User: The target is CbiX, a bacterial sirohydrochlorin cobaltochelatase.

Target sequence: MKALIIAAHGSRKKESNLEIASLVERLSKKTSGSFDMVVHAFLQFADPLIEKKIDELVEKGVEKLVIFPFFLGSGSHILVDIPELVKKAQTTHGHVEFQLTRHLGKIEAIEDVILKEVTG

Starting binder: KTLLEYYEEYLGNFLREMKREGKENPSRQDFIAYLERLIANTEKYLAQFRRMRDDYAADGDVSEEDKAMFSRIVARVETDLRMLKIIKALLQ

Structure prediction before any mutation:
Amino acid sequence: MKALIIAAHGSRKKESNLEIASLVERLSKKTSGSFDMVVHAFLQFADPLIEKKIDELVEKGVEKLVIFPFFLGSGSHILVDIPELVKKAQTTHGHVEFQLTRHLGKIEAIEDVILKEVTG
Amino acid sequence: KTLLEYYEEYLGNFLREMKREGKENPSRQDFIAYLERLIANTEKYLAQFRRMRDDYAADGDVSEEDKAMFSRIVARVETDLRMLKIIKALLQ
Repeated sequence: MKALIIAAHGSRKKESNLEIASLVERLSKKTSGSFDMVVHAFLQFADPLIEKKIDELVEKGVEKLVIFPFFLGSGSHILVDIPELVKKAQTTHGHVEFQLTRHLGKIEAIEDVILKEVTG
Repeated sequence: KTLLEYYEEYLGNFLREMKREGKENPSRQDFIAYLERLIANTEKYLAQFRRMRDDYAADGDVSEEDKAMFSRIVARVETDLRMLKIIKALLQ
């Protein structure tokens, strides 16, 4: 079983968190065949937290887990906090294959999306 | 952290997983197989993190402090992998 976590910062403002949840729900409908489960989780301020969501997915029998950081900037959350969480989870759940991808802001295709929107 | 502390951590994680799966009397061979999976997964994770470290090293948007912190995380994964291989060898 393979799962994808879209990992966002989280916000004290519920509306922002609901927007992430809605985006991920729509994304989950487009990925049938690539992932058995597509979910969101937050680093801070809102449930579900990344570490708790990882544990929940492992309990459900996930054996490969991809974590996609939904961040534009390359700050310490990207360089330290999320990598530390994933390293800890990989050690704790040694039978699970973990993959931490590049964050959204470093994916080249985002440039094409922006250009299409402003020229389109 | 000592070799014994690494061993105790990995054994504890293995036993918790076996209990979750309903295996009450896991064998030494079960633990060796678990370590083999963990080693393989750690190698994949390390290769990915080394590529990320190299990418970050060339990235002007990443602070030198954050580059150094990420490099230390990579070094800890390298140490984990070395300890796993030693522990597996000692069990065989």

Reply: All structures and binding effects discussed here are predicted rather than measured.

User: The first trial puts lysine in place of the binder's Arg20. What happens?

Reply: Expected affinity is about the same. Lysine keeps the positive charge and the contact with target Glu59, adding a salt bridge without apparent benefit. The starting design remains the incumbent, the best so far, on which each trial builds.

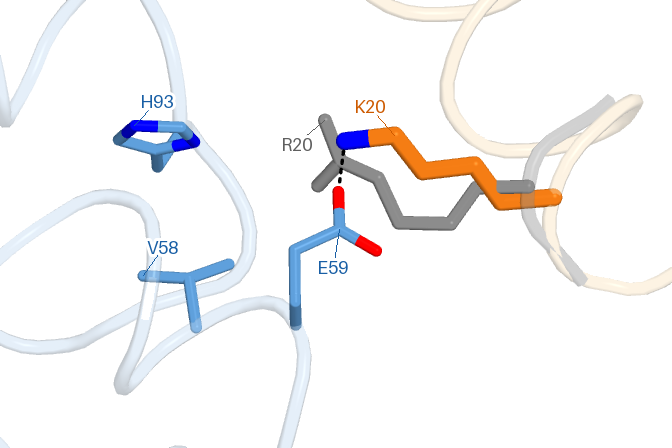
Lysine (orange) in place of Arg20 (gray), with target Val58, Glu59 and His93 (blue). Dashes in these pictures mark polar contacts in a single prediction; the text counts only contacts that most of the models share.

User: What about glutamine in place of Tyr10?

Reply: It is expected to leave affinity essentially unchanged, although glutamine hydrogen-bonds to the backbone of target Thr91, which tyrosine only grazes.

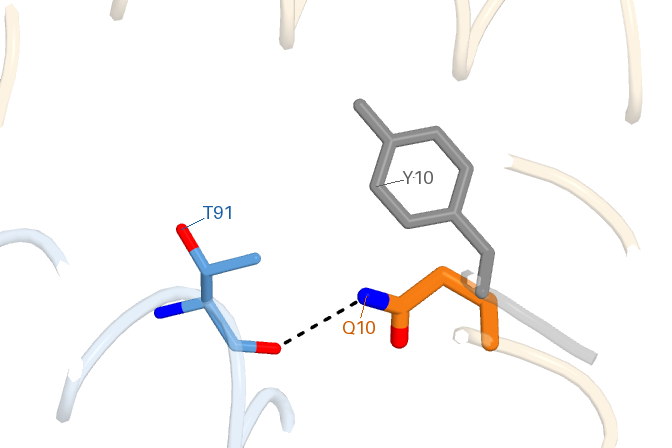
Glutamine in place of Tyr10, beside target Thr91.

User: Glycine in place of Arg20, with arginine in place of Asp80?

Reply: This is expected to be a far weaker binder. No reliable pose emerges, but the incumbent's Asp80 forms a salt bridge with target Lys87, so reversing its charge plausibly brings repulsion. Glycine may also loosen the binder's first helix.

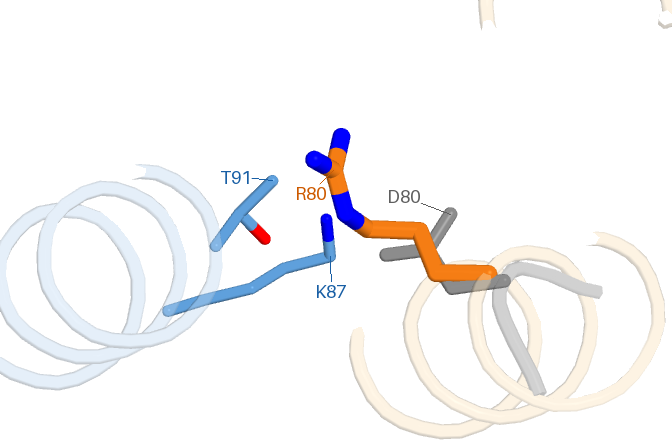
Arginine in place of Asp80, overlaid on the incumbent's pose, with target Lys87 and Thr91.

User: Phenylalanine in place of Tyr34, and leucine in place of Phe70?

Reply: The pair is expected to reduce affinity sharply. The incumbent's Phe70 rests against Leu79 and Pro83 on a target helix, while Tyr34 skims the target around Gly94. The variant cannot be placed confidently, leaving the cause unclear.

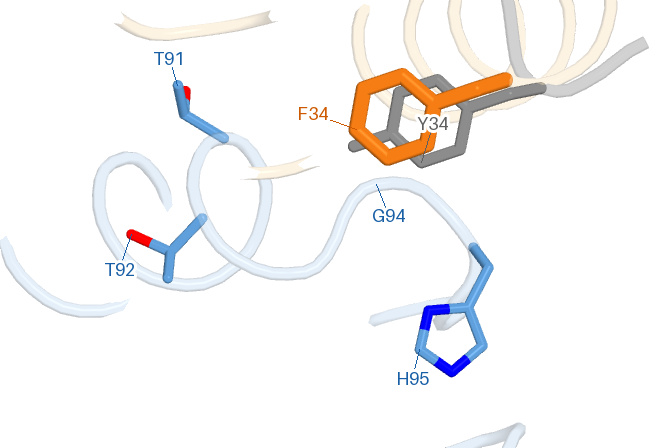
Phenylalanine in place of Tyr34, with target Thr91, Thr92, Gly94 and His95.

User: Histidine in place of Asn13, plus serine in place of Phe70?

Reply: A much weaker binder is expected. Histidine touches target Thr91 and Thr92 but lacks asparagine's hydrogen bond to the Thr91 backbone. Small, polar serine gives up the nonpolar contacts with target Leu79 and Pro83. Either loss could matter.

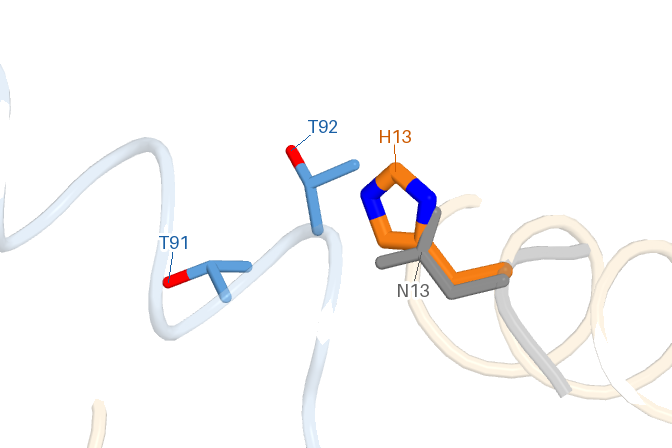
Histidine in place of Asn13, near target Thr91 and Thr92.

User: And methionine in place of Phe70, alone?

Reply: That substitution is expected to reduce affinity. Methionine only brushes target Leu79 and Pro83, suggesting that this patch needs the ring's shape as well as its hydrophobicity.

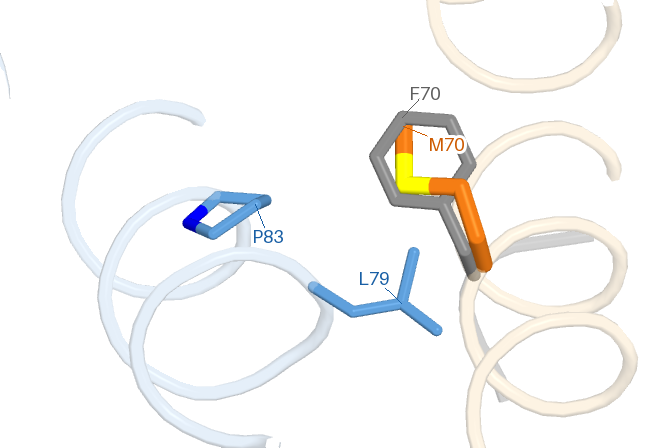
Methionine in place of Phe70, with target Leu79 and Pro83.

User: Asparagine in place of Arg20, with arginine in place of Lys44?

Reply: The variant is expected to be a weaker binder. Arginine preserves the salt bridge to target Glu97, whereas the short asparagine loses touch with target Glu59. That loss is a plausible cause, though the trial does not isolate it.

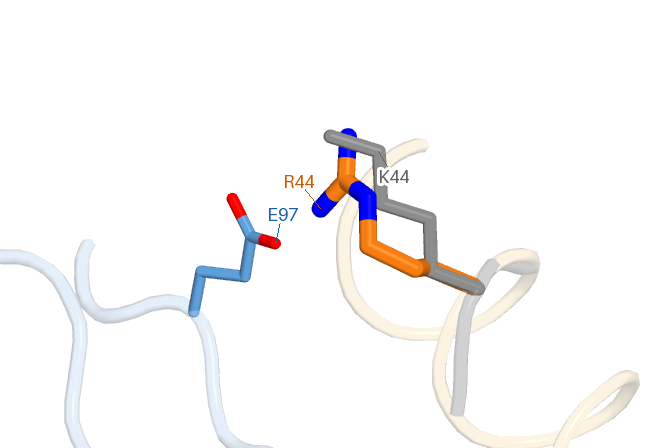
Arginine in place of Lys44, beside target Glu97.

User: Tyrosine in place of Leu38, and glutamate in place of Asp66?

Reply: No real change in affinity is expected. Tyrosine and glutamate hydrogen-bond to the target backbone at Thr91 and Ser76 respectively, but binder Phe70 loses contact with target Leu79, perhaps offsetting those gains.

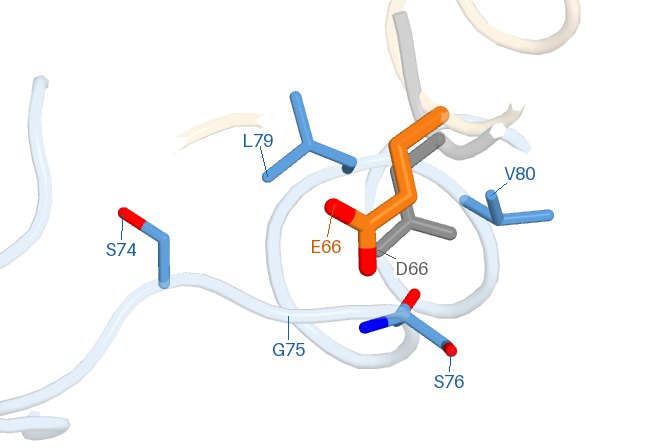
Glutamate in place of Asp66, with target Gly75, Ser76 and Leu79.

User: What about leucine in place of both Phe70 and Arg76?

Reply: Together they are expected to reduce affinity greatly. Leu70 reaches target Leu79 but not Pro83, and Leu76 lies against target Lys87 without arginine's salt bridge to target Glu84. The binder's third helix thus gives up both packing and a charge pair.

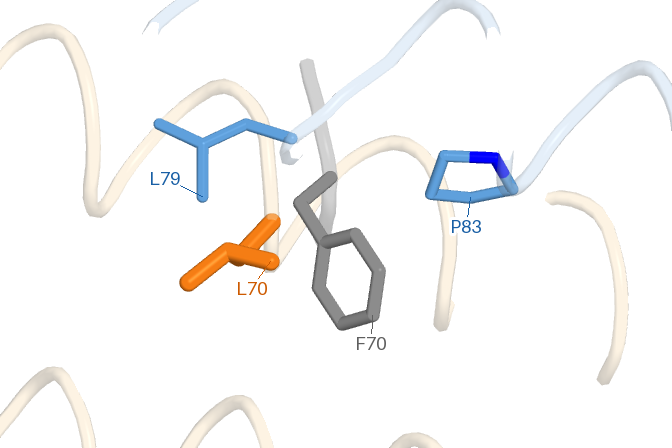
Leucine in place of Phe70, near target Leu79 and Pro83.

User: Tyrosine in place of Asn13, with valine in place of Phe49?

Reply: A weaker binder is expected. Tyrosine sits against target Thr91 and Thr92 without the backbone hydrogen bond, and valine seems too short to fill phenylalanine's place against target Pro83 and Leu100.

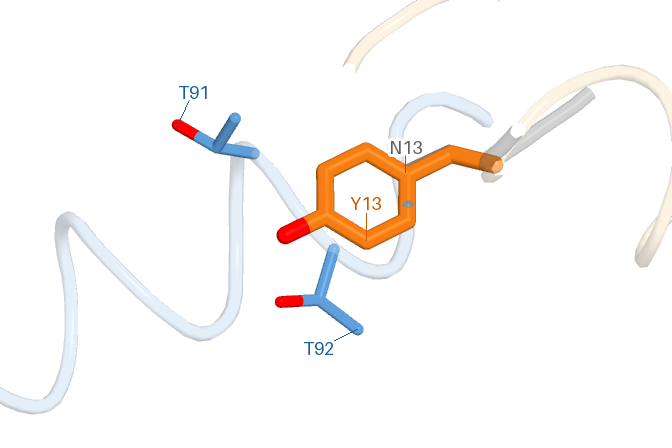
Tyrosine in place of Asn13, with target Thr91 and Thr92.

User: Tyrosine in place of Ile73, plus glutamine in place of Asp80?

Reply: This design is expected to be a far weaker binder, and it has no dependable pose. Tyrosine might crowd the spot where isoleucine meets target Glu84, and neutral glutamine cannot form a salt bridge with target Lys87.

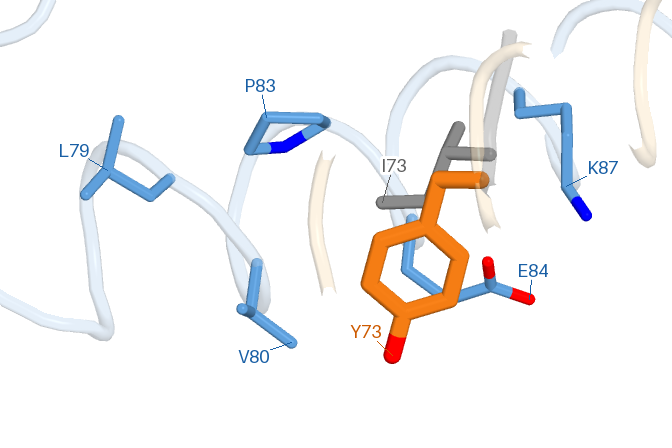
Tyrosine in place of Ile73, with target Val80, Pro83, Glu84 and Lys87.

User: Tryptophan in place of Phe70, and histidine in place of Arg76?

Reply: These substitutions are expected to reduce affinity steeply. Despite its size, tryptophan retains only Pro83 of the target's Leu79 and Pro83 patch. Histidine touches target Lys87 but forfeits the salt bridge to target Glu84.

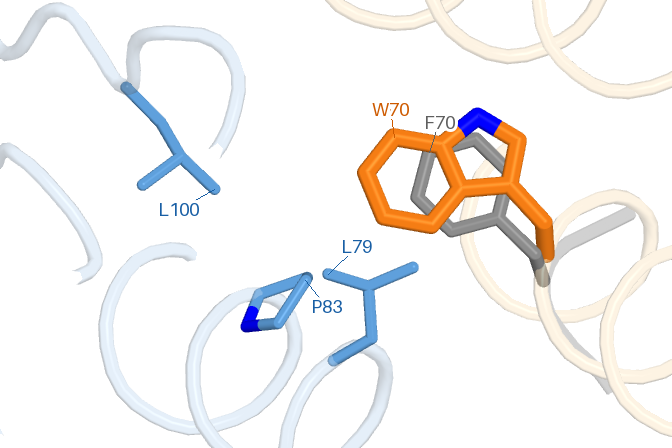
Tryptophan in place of Phe70, with target Leu79, Pro83 and Leu100.

User: How about tyrosine in place of Glu17?

Reply: It is expected to enhance affinity, and this variant becomes the incumbent. Tyrosine drops glutamate's hydrogen bond to target His95 but still lies against it, so an aromatic ring may suit that histidine better. Binder Tyr34 also gains a hydrogen bond to the backbone of target Gly94.

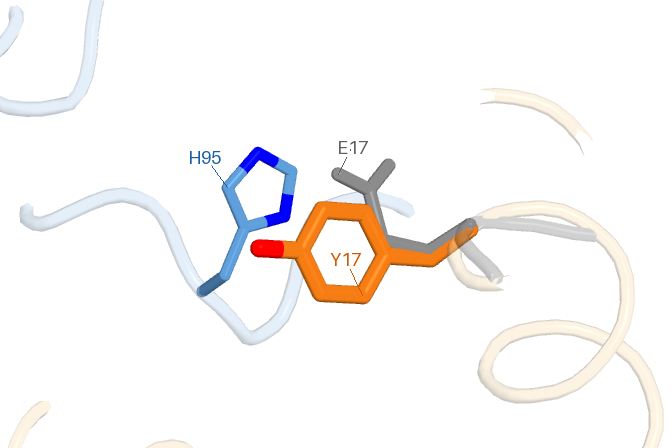
Tyrosine in place of Glu17, beside target His95.

User: And tyrosine in place of Arg76?

Reply: The result is expected to be a weaker binder than the new incumbent. Tyrosine hardly reaches target Lys87 and loses the salt bridge to target Glu84, which appears to outweigh any repulsion between arginine and that lysine.

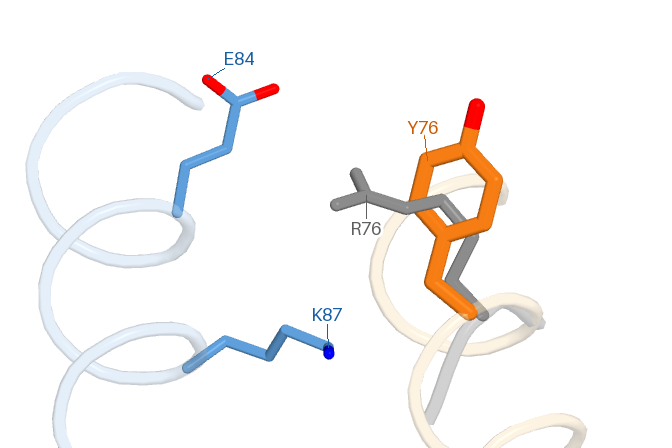
Tyrosine in place of Arg76, with target Glu84 and Lys87.

User: Alanine in place of Asn13, with methionine in place of Ile73?

Reply: The combination is expected to reduce affinity. Alanine's side chain cannot hydrogen-bond to the backbone of target Thr91, and methionine trades isoleucine's packing against target Glu84 for glancing contacts.

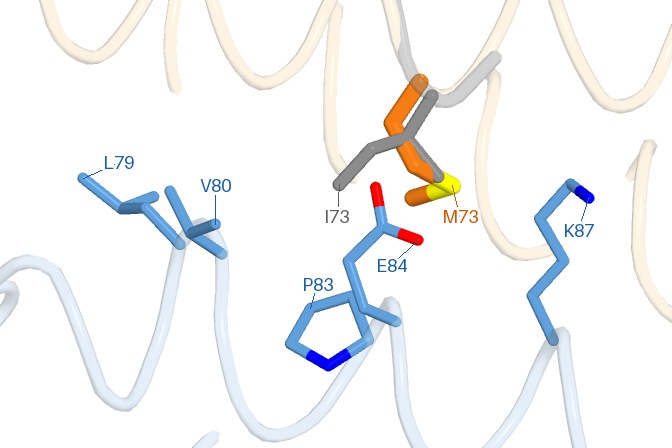
Methionine in place of Ile73, near target Pro83, Glu84 and Lys87.

User: Glutamate in place of both Asn41 and Asp59?

Reply: A much weaker binder is expected. Glu59 in the binder's loop keeps the salt bridge to target Lys106. Glu41, however, loses asparagine's hydrogen bonds to the target backbone at Gly94 and Val96, and puts negative charge beside target Glu97. Binder Lys44 and Arg37 also lose their salt bridges to target Glu97 and Glu63. Position 41 looks the likelier cause, though it is not tested alone.

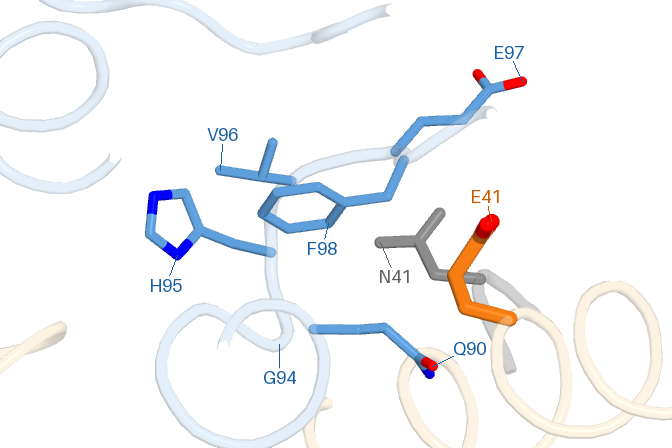
Glutamate in place of Asn41, with target Gly94, Val96 and Glu97.

User: Glutamine in place of Tyr10, plus tryptophan in place of Leu84?

Reply: This is expected to be a stronger binder, and both substitutions join Tyr17 in the incumbent. Glutamine again bonds to the backbone of target Thr91, while bulky tryptophan reaches that threonine where leucine has no lasting contact. Glutamine's earlier neutral result hints that tryptophan, or the pairing, matters.

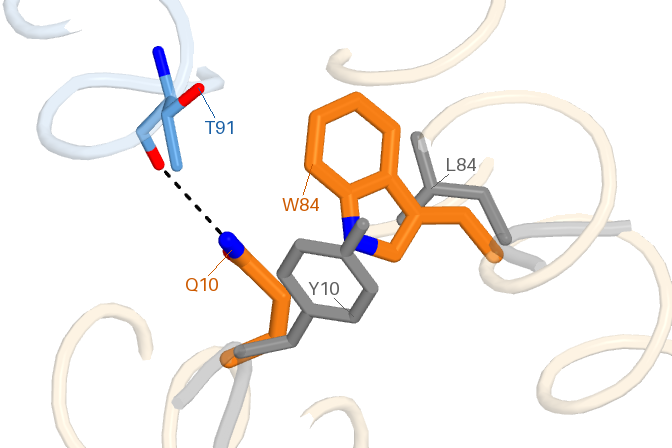
Glutamine in place of Tyr10 and tryptophan in place of Leu84, with target Thr91.

User: Leucine in place of Tyr45, and asparagine in place of Asp66?

Reply: They are expected to enhance affinity, and both carry forward. Leucine keeps contact with target Val86 and swaps target Lys87 for Gln90, shedding tyrosine's hydrogen bonds to the target backbone. Asparagine stays against target Ser76 and Leu79 but also loses a backbone hydrogen bond. Leucine may fit more comfortably, but the contacts do not explain the gain.

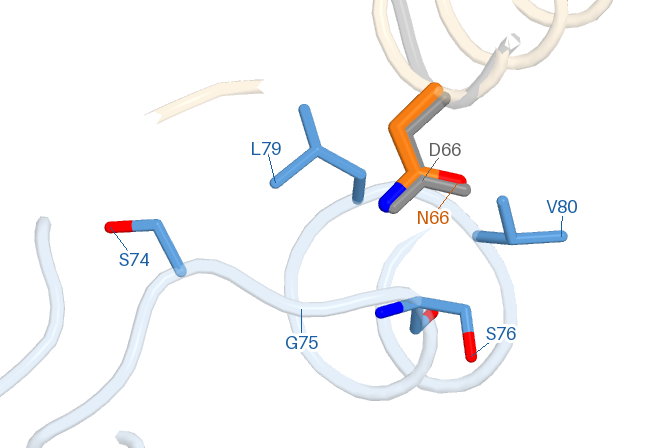
Asparagine in place of Asp66, near target Ser76 and Leu79.

User: Tyrosine in place of Gln10, with leucine in place of Trp84?

Reply: Affinity is expected to stay about level, so the incumbent stands. The hydrogen bond and tryptophan contact at target Thr91 disappear, while binder Tyr10 and Glu9 settle against it, perhaps compensating. The benefit of Gln10 with Trp84 therefore seems to depend on the surrounding sequence.

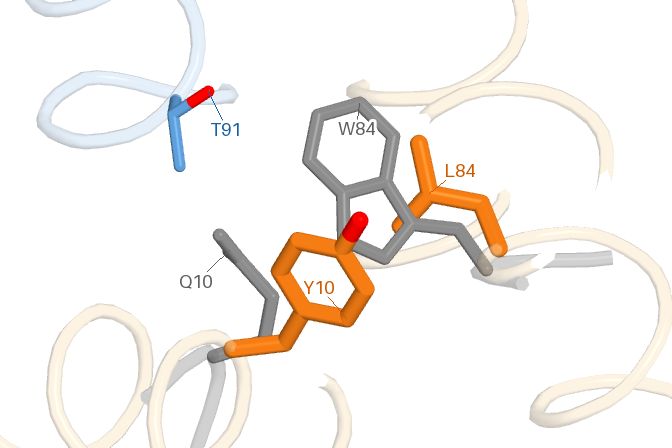
Tyrosine in place of Gln10 and leucine in place of Trp84, with target Thr91.

User: Which design is best overall?

Reply: The one carrying Gln10, Tyr17, Leu45, Asn66 and Trp84, which is expected to be a far stronger binder than the start and has a confidently predicted interface.

Its sequence: KTLLEYYEEQLGNFLRYMKREGKENPSRQDFIAYLERLIANTEKLLAQFRRMRDDYAADGDVSEENKAMFSRIVARVETDLRMWKIIKALLQ

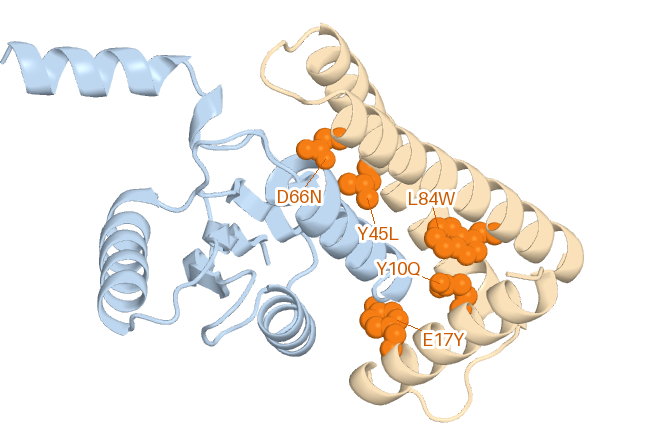
The final complex, with the target pale blue, the binder pale orange and the substituted side chains as orange spheres.

User: What does this target want from a binder?

Reply: The predictions favor phenylalanine at binder position 70 against target Leu79 and Pro83, arginine at 76 paired with target Glu84, and tyrosine at 17 against target His95. Single substitutions support each.

Paired substitutions suggest, less directly, keeping Asn13 and Asn41 to hydrogen-bond to the target backbone, and Leu45, Phe49 and Ile73 for nonpolar packing along the target helix. They also favor Arg20 and Asp80 opposite target Glu59 and Lys87. Asn66 is favored only in company with Leu45, while Gln10 and Trp84 appear dispensable once those two are present.

Avoid reshaping the side chain at 70, removing the backbone hydrogen bonds at 13 and 41, or placing negative charge at 41 or positive charge at 80. An extra hydrogen bond or salt bridge does not by itself guarantee higher predicted affinity.